# Nanobody substitutions against a Leptospira anti-sigma factor antagonist

Our target was an anti-sigma factor antagonist from Leptospira.

Target sequence: MKTGGNGMGSEDSLNLDAKEVDFSINELDVALQKEDLPENFPENAVILKISGEINLYSAYALKEKFFDLIDRGFIFIFVNMEKTRYIDSSGLAVFVNTHTKFVEKGKGGMAIFSPSSHVKKILELTKLKSTIRVVDSLAESIKILLN

Starting nanobody, numbered sequentially rather than by an antibody scheme: AVQLQASGGGFVQPGGSLRLSCAASGFTFSDFAMGWFRQAPGKEREFVSAIANIRGKTYYADSVKGRFTISRDNSKNTVYLQMNSLRAEDTATYYCARYRGPVSPANLGPANVDVWGQGTQVTVSS

Co-folded model of the target and the binder:
């Protein structure tokens, strides 16, 4: 049972037995990315790196992170999905809801970059593509949102 | 609890230097823009300097440009203010501040601050 490195460190505490349950291994790591920023990256934009699985057990925390950033005045969210192993309908709904929040505010937007080929296919086969752009690199996503 | 603890103030002669530090706890420090404000007796609290969280862009009040330098160390959850060429009019209580959202020239004022430190006294006198 391997979830990558990002979420496993927080489970060294008291609940060793809980980690053997499927629900305890659905850790999602969501963090602002500070490295590899282009020189002109705006201060009201963020890169959010998502590592692990986006599913019904982790989707709410992801939604809260997105909404917190928007409510605090960040208007461009670039979503780095290179370490995202999985996304289901609960995760897709979070992205739709986040897009709707940008529309309600009348400014800003989001783009997804660097998903794995599997995750990219899921994103492209849904109607999310007509709402949120999915591209292969940060540079492409910047061209789309920051023109 | 969210806390900002400023330190490093003191007495200094005109032309001297001081370095202020502000240790943050209770929140993810690297997610927030940080700033310094100051308040002299009988005056309103005024903006001194700010540093953004994403690219670390810095902003300065005109009265301190070229003399003060703001910096941050996210590994130590600390923001700094290096104050050089100090003048009597720099005498004030200096407050560390956390901005609620991203900073720009239009929103550097206290209305965009959601957490204040206790302050540290800087006295510049001969």
């Amino acid at each position: 049972m391997k979830t990558g490195g990002n979420g496993m460190g927080s489970e060294d505490s008291l609940n060793l037995d809980a980690k053997e349950v499927d629900f305890s291994i659905n850790e999602l790591d969501v963090a602002l990315q500070k490295e590899d920023l282009p020189e002109n990256f705006p201060e009201n934009a963020v890169i959010l790196k998502i590592s692990g699985e986006i599913n019904l057990y982790s989707a709410y925390a992801l939604k809260e992170k997105f909404f917190d950033l928007i409510d605090r005045g960040f208007i461009f969210i670039f979503v780095n999905m290179e370490k995202t192993r999985y996304i289901d309908s609960s995760g897709l709904a979070v992205f739709v809801n986040t897009h709707t929040k940008f529309v309600e505010k009348g400014k800003g937007g989001m783009a997804i970059f660097s998903p794995s080929s599997h995750v990219k296919k899921i994103l492209e086969l849904t109607k999310l593509k007509s709402t949120i752009r999915v591209v292969d690199s940060l540079a492409e996503s910047i061209k789309i949102l920051l023109n | 609890a969210v806390q900002l603890q400023a330190s490093g103030g003191g007495f200094v002669q005109p032309g001297g230097s001081l370095r202020l530090s502000c240790a943050a706890s209770g929140f993810t420090f690297s997610d927030f823009a940080m700033g310094w404000f100051r308040q002299a007796p009988g005056k309103e609290r005024e903006f001194v300097s700010a540093i953004a969280n994403i690219r670390g862009k810095t902003y300065y009040a005109d009265s301190v440009k070229g003399r003060f330098t703001i910096s941050r160390d996210n590994s130590k959850n600390t923001v700094y203010l290096q104050m050089n060429s100090l003048r009597a009019e720099d005498t004030a209580t200096y407050y560390c501040a956390r901005y609620r959202g991203p900073v720009s020239p239009a929103n550097l004022g206290p209305a965009n601050v959601d957490v204040w430190g206790q302050g540290t006294q800087v006295t510049v006198s001969s």

All structures and binding outcomes here came from computed models of the complex, and none was measured.

## Round 1: G101P

We began with G101P in the binder's CDR3, which gave a poorer predicted binder than the starting design, our first reference. Gly101 had only grazed target Arg72, yet with proline the nanobody could not be placed confidently. With so little contact to lose, the cause may have been the loop's shape, since glycine allows backbone angles that other residues disfavor.

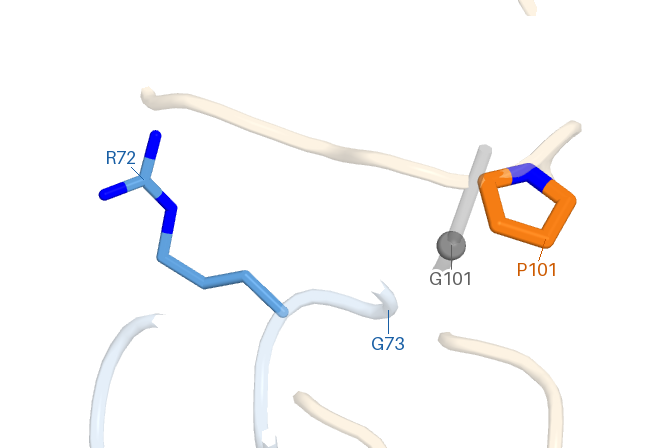
G101P beside target Arg72 and Gly73, with the old residue in gray, the new one in orange and target residues in blue. These views use one predicted model apiece and draw its polar contacts as dashes; the description keeps to bonds found in a majority of the models.

## Round 2: I54L, R100K and P102T

Together, I54L, R100K and P102T were predicted to weaken binding greatly. In the reference, binder Ile54 lay against target Phe41, Arg100 hydrogen-bonded through its backbone to target Arg72, and Pro102 rested on target Asn44, Gly73 and Phe74. The variant had no reliable pose. Although leucine and lysine looked like mild changes, we could not assign the loss to any one substitution.

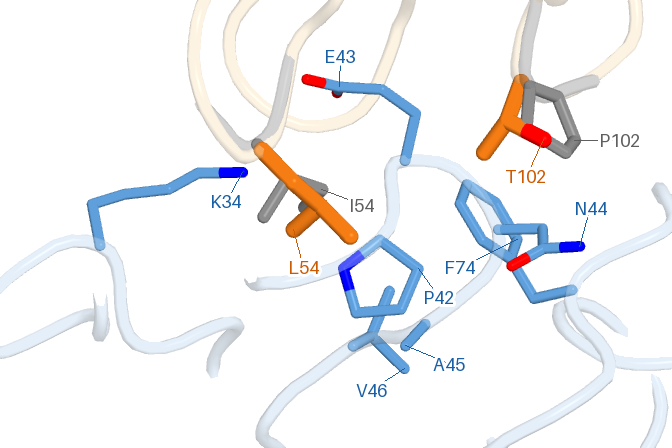
I54L and P102T laid onto the reference pose, near target Glu43, Asn44, Val46 and Phe74.

## Round 3: D31Q, K57H and P102W

Next came D31Q, K57H and P102W, a set far inferior by the score. Binder Asp31 had touched target Leu32, formed a salt bridge with target Lys65 and bonded through its backbone to target Arg72. Binder Lys57 hardly reached target Glu43. Glutamine removed the charge behind that bridge, while tryptophan put a large ring at the proline's site. Either might explain why no convincing complex emerged.

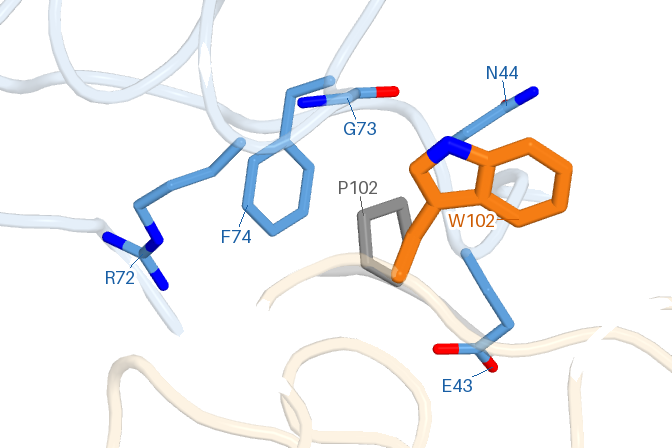
P102W overlaid on the reference pose, beside target Asn44, Gly73 and Phe74.

## Round 4: S30R, F32Y and V103W

With S30R, F32Y and V103W, the nanobody was a much poorer predicted binder. Its Ser30 backbone had hydrogen-bonded to target Lys34, its Phe32 had leaned on target Arg72, and its Val103 had just brushed target Glu43. Every replacement was larger, so crowding was plausible, but the variant's placement was too uncertain to show it.

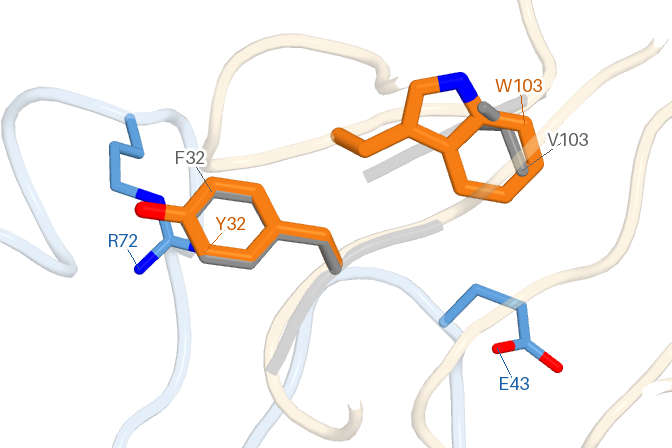
V103W and F32Y placed on the reference pose, with target Glu43 and Arg72.

## Round 5: A52N, G101A and V103Y

The combination of A52N, G101A and V103Y was predicted to weaken binding sharply. Of the original binder residues, only Ala52 made substantial contact, against target Glu43, while Gly101 and Val103 sat at the fringe. The variant gave no dependable pose, and the contacts did not explain so large a loss. The starting design remained our reference.

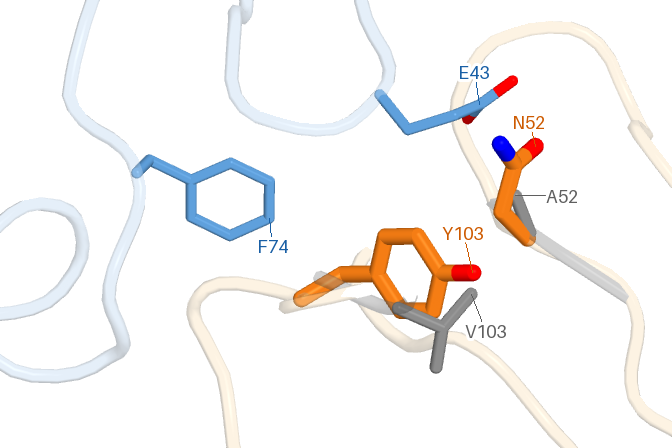
V103Y and A52N superimposed on the reference pose, near target Glu43 and Phe74.

## Round 6: A52S

On its own, A52S gave a better predicted binder and became the reference. Here in CDR2, alanine had simply rested against target Glu43, whereas serine formed a hydrogen bond with it. Serine adds only a hydroxyl group, a good partner for a carboxylate, so the likely benefit was a polar contact gained with very little extra bulk.

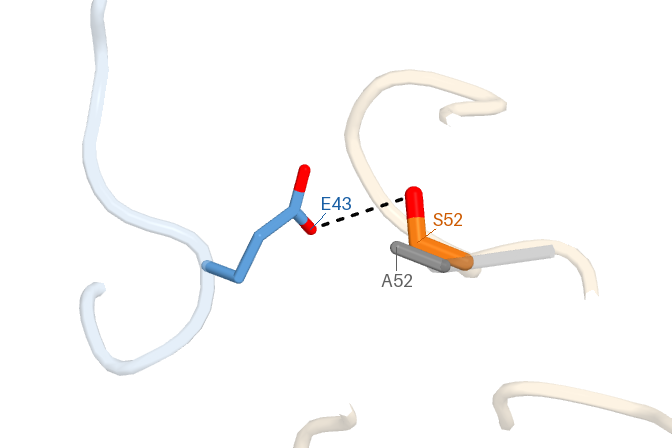
A52S next to target Glu43.

## Round 7: S30W, I54Y and R55S

Adding S30W, I54Y and R55S left the design far inferior by the score. In the reference, binder Ile54 fitted against target Phe41 and Val46. Binder Arg55 lay along target Glu39, Asn40 and Phe41 and hydrogen-bonded to the Glu39 backbone, while the binder's Ser30 backbone still engaged target Lys34. The variant could not be positioned with confidence. Serine may have been too short at position 55, or the new rings may have fitted poorly.

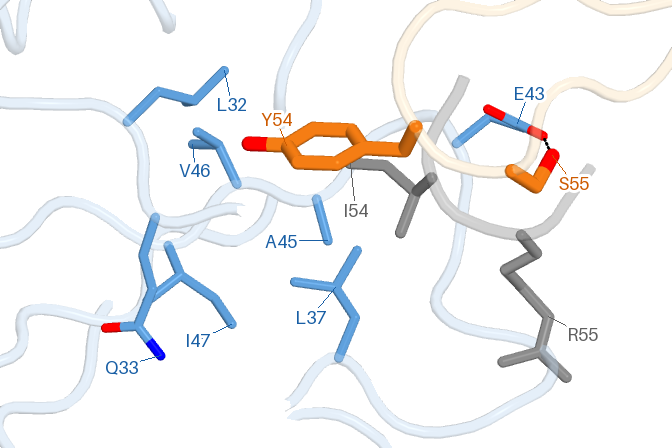
I54Y and R55S with target Leu37, Glu43, Ala45 and Val46.

## Round 8: S30F, R55K and R100L

As a group, S30F, R55K and R100L were predicted to strengthen binding, and all were carried forward. Binder Phe30 traded the backbone hydrogen bond for packing against target Leu32 and Lys34. Lys55 kept the bond to the target's Glu39 backbone and lay against target Phe41 and Glu43, preserving a positive charge beside an acidic loop. Leu100 retained the contacts with target Arg72 but lost arginine's hydrogen bond to the backbone of target Asp71. New packing may have outweighed that loss, though no substitution was tested alone.

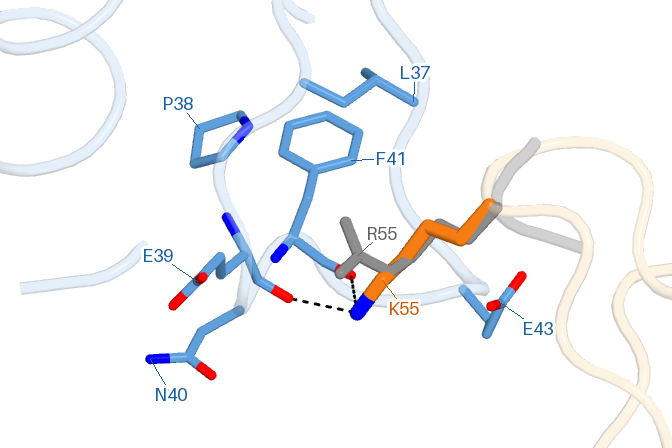
R55K beside the target loop containing Glu39, Phe41 and Glu43.

## Round 9: N53F

The single substitution N53F produced a poorer predicted binder and was not kept. Binder Asn53 had scarcely touched target Leu32 and Phe74, while phenylalanine packed against both and against target Lys34. That looked attractive locally, but binder Phe30 lost its contact with Leu32. One reading was that the two rings competed for the same patch.

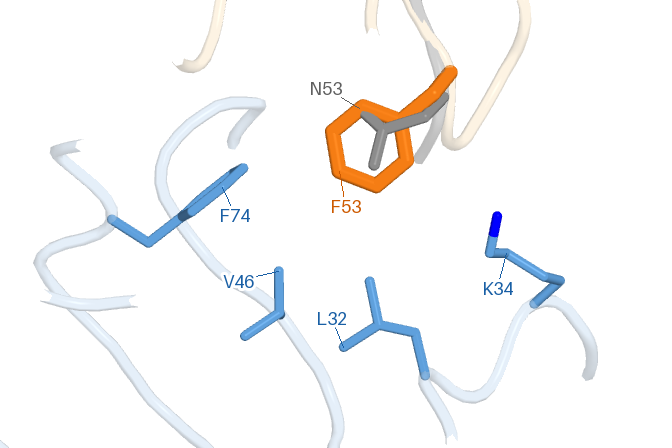
N53F among target Leu32, Lys34, Val46 and Phe74.

## Round 10: F30I, F32S and K55L

Predicted binding fell steeply with F30I, F32S and K55L. These removed the binder rings that had covered target Leu32, Lys34 and Arg72, along with the amine suited to bonding with the target's Glu39 backbone. No trustworthy pose remained, and lost packing or lost polarity could each have contributed.

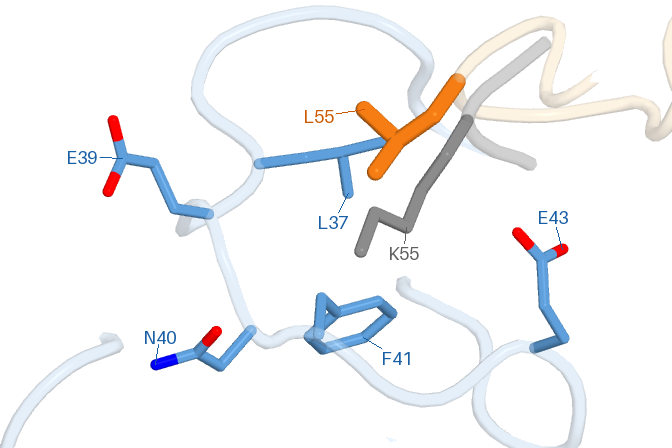
K55L laid onto the reference pose, near target Glu39, Phe41 and Glu43.

## Round 11: P102G

By itself, P102G made a far poorer predicted binder. The binder's proline ring had nestled against target Asn44, Gly73 and Phe74, and without it the complex was no longer confidently modelled. Glycine offers no side chain for packing and frees the backbone, so proline probably supplied both a contact surface and a defined CDR3 shape. That also fitted the losses in the sets containing threonine or tryptophan here.

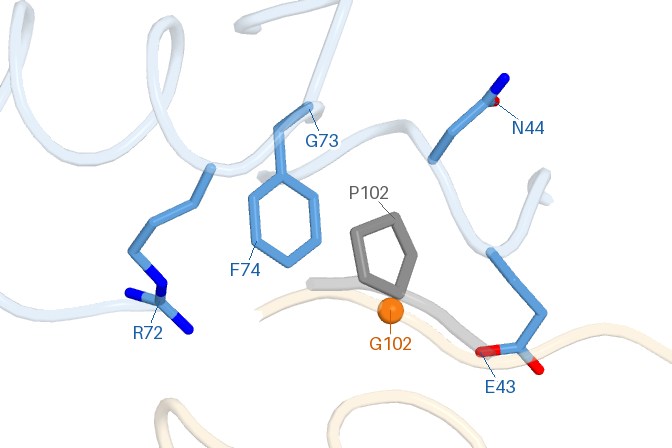
P102G overlaid on the reference pose, facing target Asn44, Gly73 and Phe74.

## Round 12: F30W, K55D and G101H

The variant carrying F30W, K55D and G101H was greatly inferior by the score. Its pose was uncertain, so we could reason only from the reference. Aspartate put a negative charge where binder Lys55 had met target Glu39 and Glu43, which suggested repulsion. Tryptophan also enlarged the ring beside target Leu32 and Lys34, and histidine replaced the flexible glycine near target Arg72.

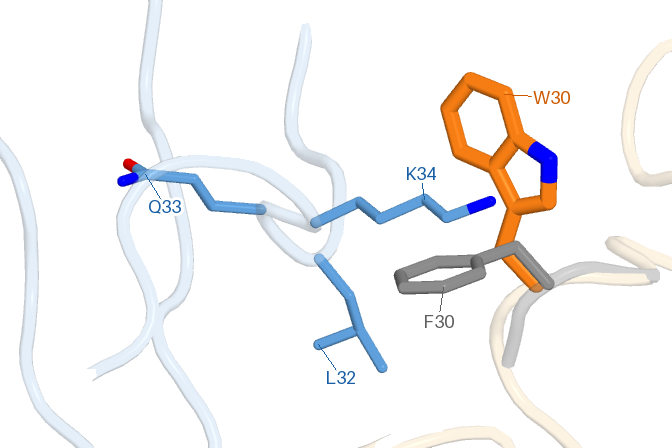
F30W placed on the reference pose, beside target Leu32, Gln33 and Lys34.

## Round 13: F30S, N53F and L100R

Combining F30S, N53F and L100R yielded a better predicted binder, which became the reference. Binder Ser30 hydrogen-bonded to target Lys34, and Phe53 now reached target Val46 as well as Leu32, Lys34 and Phe74. Binder Arg100 regained its bond to the target's Asp71 backbone. Elsewhere, binder Asp31 gained a salt bridge with target Lys34, and Ile54 gained contact with target Glu43.

So the same N53F that had hurt beside Phe30 was part of a gain beside Ser30. The smaller neighbor may have left room for the ring, although the returning arginine could also have contributed.

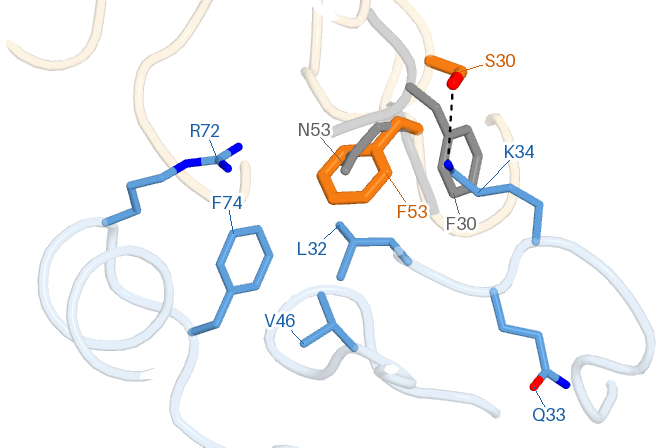
N53F and F30S with target Leu32, Lys34, Val46 and Phe74.

## Round 14: S30Q, I54N and K55Q

The substitutions S30Q, I54N and K55Q were predicted to weaken binding. Binder Gln30 still engaged target Lys34. Asn54 left target Phe41 and Glu43 for Leu37 and a hydrogen bond to the Ala45 backbone. Gln55 bonded to the backbone of target Pro38 instead of Glu39 and also let go of Phe41. Binder Pro102 picked up target Glu43, while Phe53 lost target Lys34. The new polar contacts apparently did not repay the lost packing and positive charge.

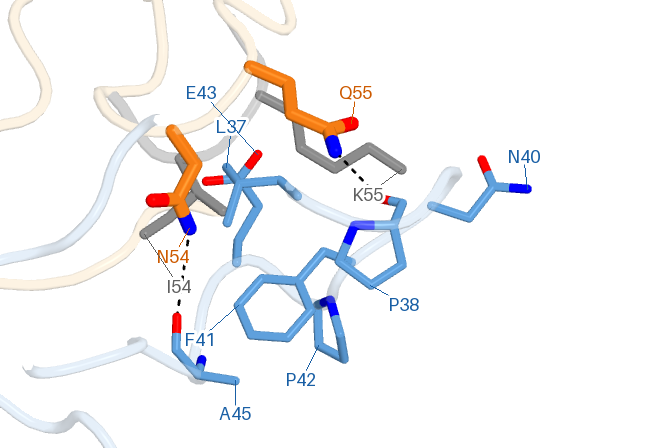
K55Q and I54N near target Leu37, Pro38, Phe41 and Ala45.

## Round 15: S52N, F53L and G101A

With S52N, F53L and G101A, we had a much poorer predicted binder. The set replaced the binder hydroxyl that bonded to target Glu43, the ring that spanned target Leu32, Lys34, Val46 and Phe74, and the CDR3 glycine. No pose was credible, and these possible costs could not be separated.

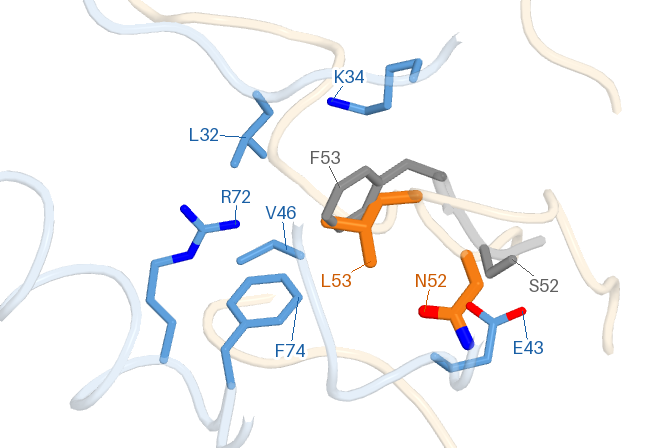
F53L and S52N superimposed on the reference pose, with target Leu32, Glu43, Val46 and Phe74.

## Round 16: S52D, K55R and G101A

Introducing S52D, K55R and G101A made the design far inferior by the score. Binder Asp52 lost serine's bond to target Glu43 and held no stable target contact, perhaps because the like charges repelled. Binder Lys57 formed a salt bridge with Glu43 instead. Arg55 bonded to the backbones of target Leu37 and Pro38 and left Phe41, while binder Ile54 exchanged target Phe41 and Glu43 for Leu37. Ala101 made only glancing contact with target Arg72, though it may have strained CDR3.

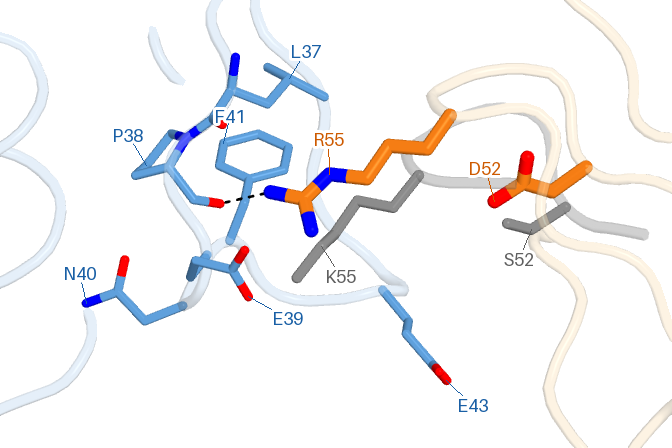
K55R and S52D beside target Leu37, Pro38, Glu39, Phe41 and Glu43.

## The overall best design

The reference from round 13 ranked highest. It differed from the start by A52S, N53F and R55K, and was a far better predicted binder with a confidently modelled interface.

Its sequence: AVQLQASGGGFVQPGGSLRLSCAASGFTFSDFAMGWFRQAPGKEREFVSAISFIKGKTYYADSVKGRFTISRDNSKNTVYLQMNSLRAEDTATYYCARYRGPVSPANLGPANVDVWGQGTQVTVSS

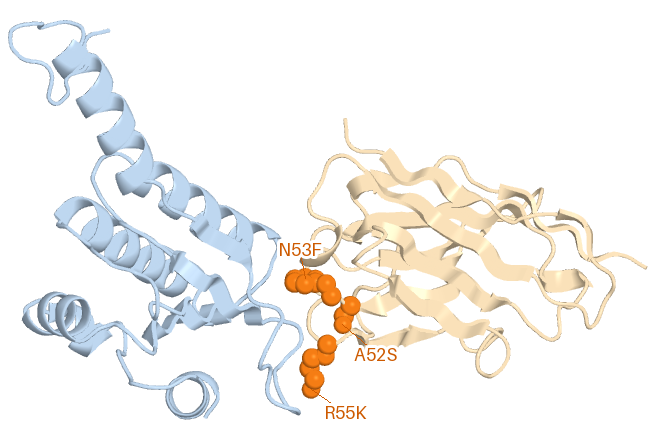
The whole final complex, with the target in pale blue, the binder in pale orange and the side chains from A52S, N53F and R55K as orange spheres.

## What this target wanted from a binder

In CDR2, the predictions favored a small hydrogen-bond donor, Ser52, facing target Glu43. They favored an aromatic Phe53 over target Leu32, Lys34, Val46 and Phe74 when accompanied by binder Ser30 and Arg100. Hydrophobic Ile54 and long, positive Lys55 covered target Phe41, with the lysine also reaching the backbone of the target's acidic loop.

In CDR1, the preferred design used small, polar Ser30 and acidic Asp31 to hold target Lys34, and aromatic Phe32 against target Arg72. In CDR3, Arg100 engaged target Asp71 and Arg72, although leucine was tolerated there in one improved set. Single substitutions supported keeping flexible Gly101 and rigid Pro102, the latter seated on target Asn44, Gly73 and Phe74.

The predictions argued most directly against replacing that glycine or proline, and against having phenylalanine at both binder positions 30 and 53. Less certainly, because the substitutions came in groups, they disfavored acidic residues at 52 or 55, large rings at 103, and changes at 54 and 55 that gave up packing on target Phe41.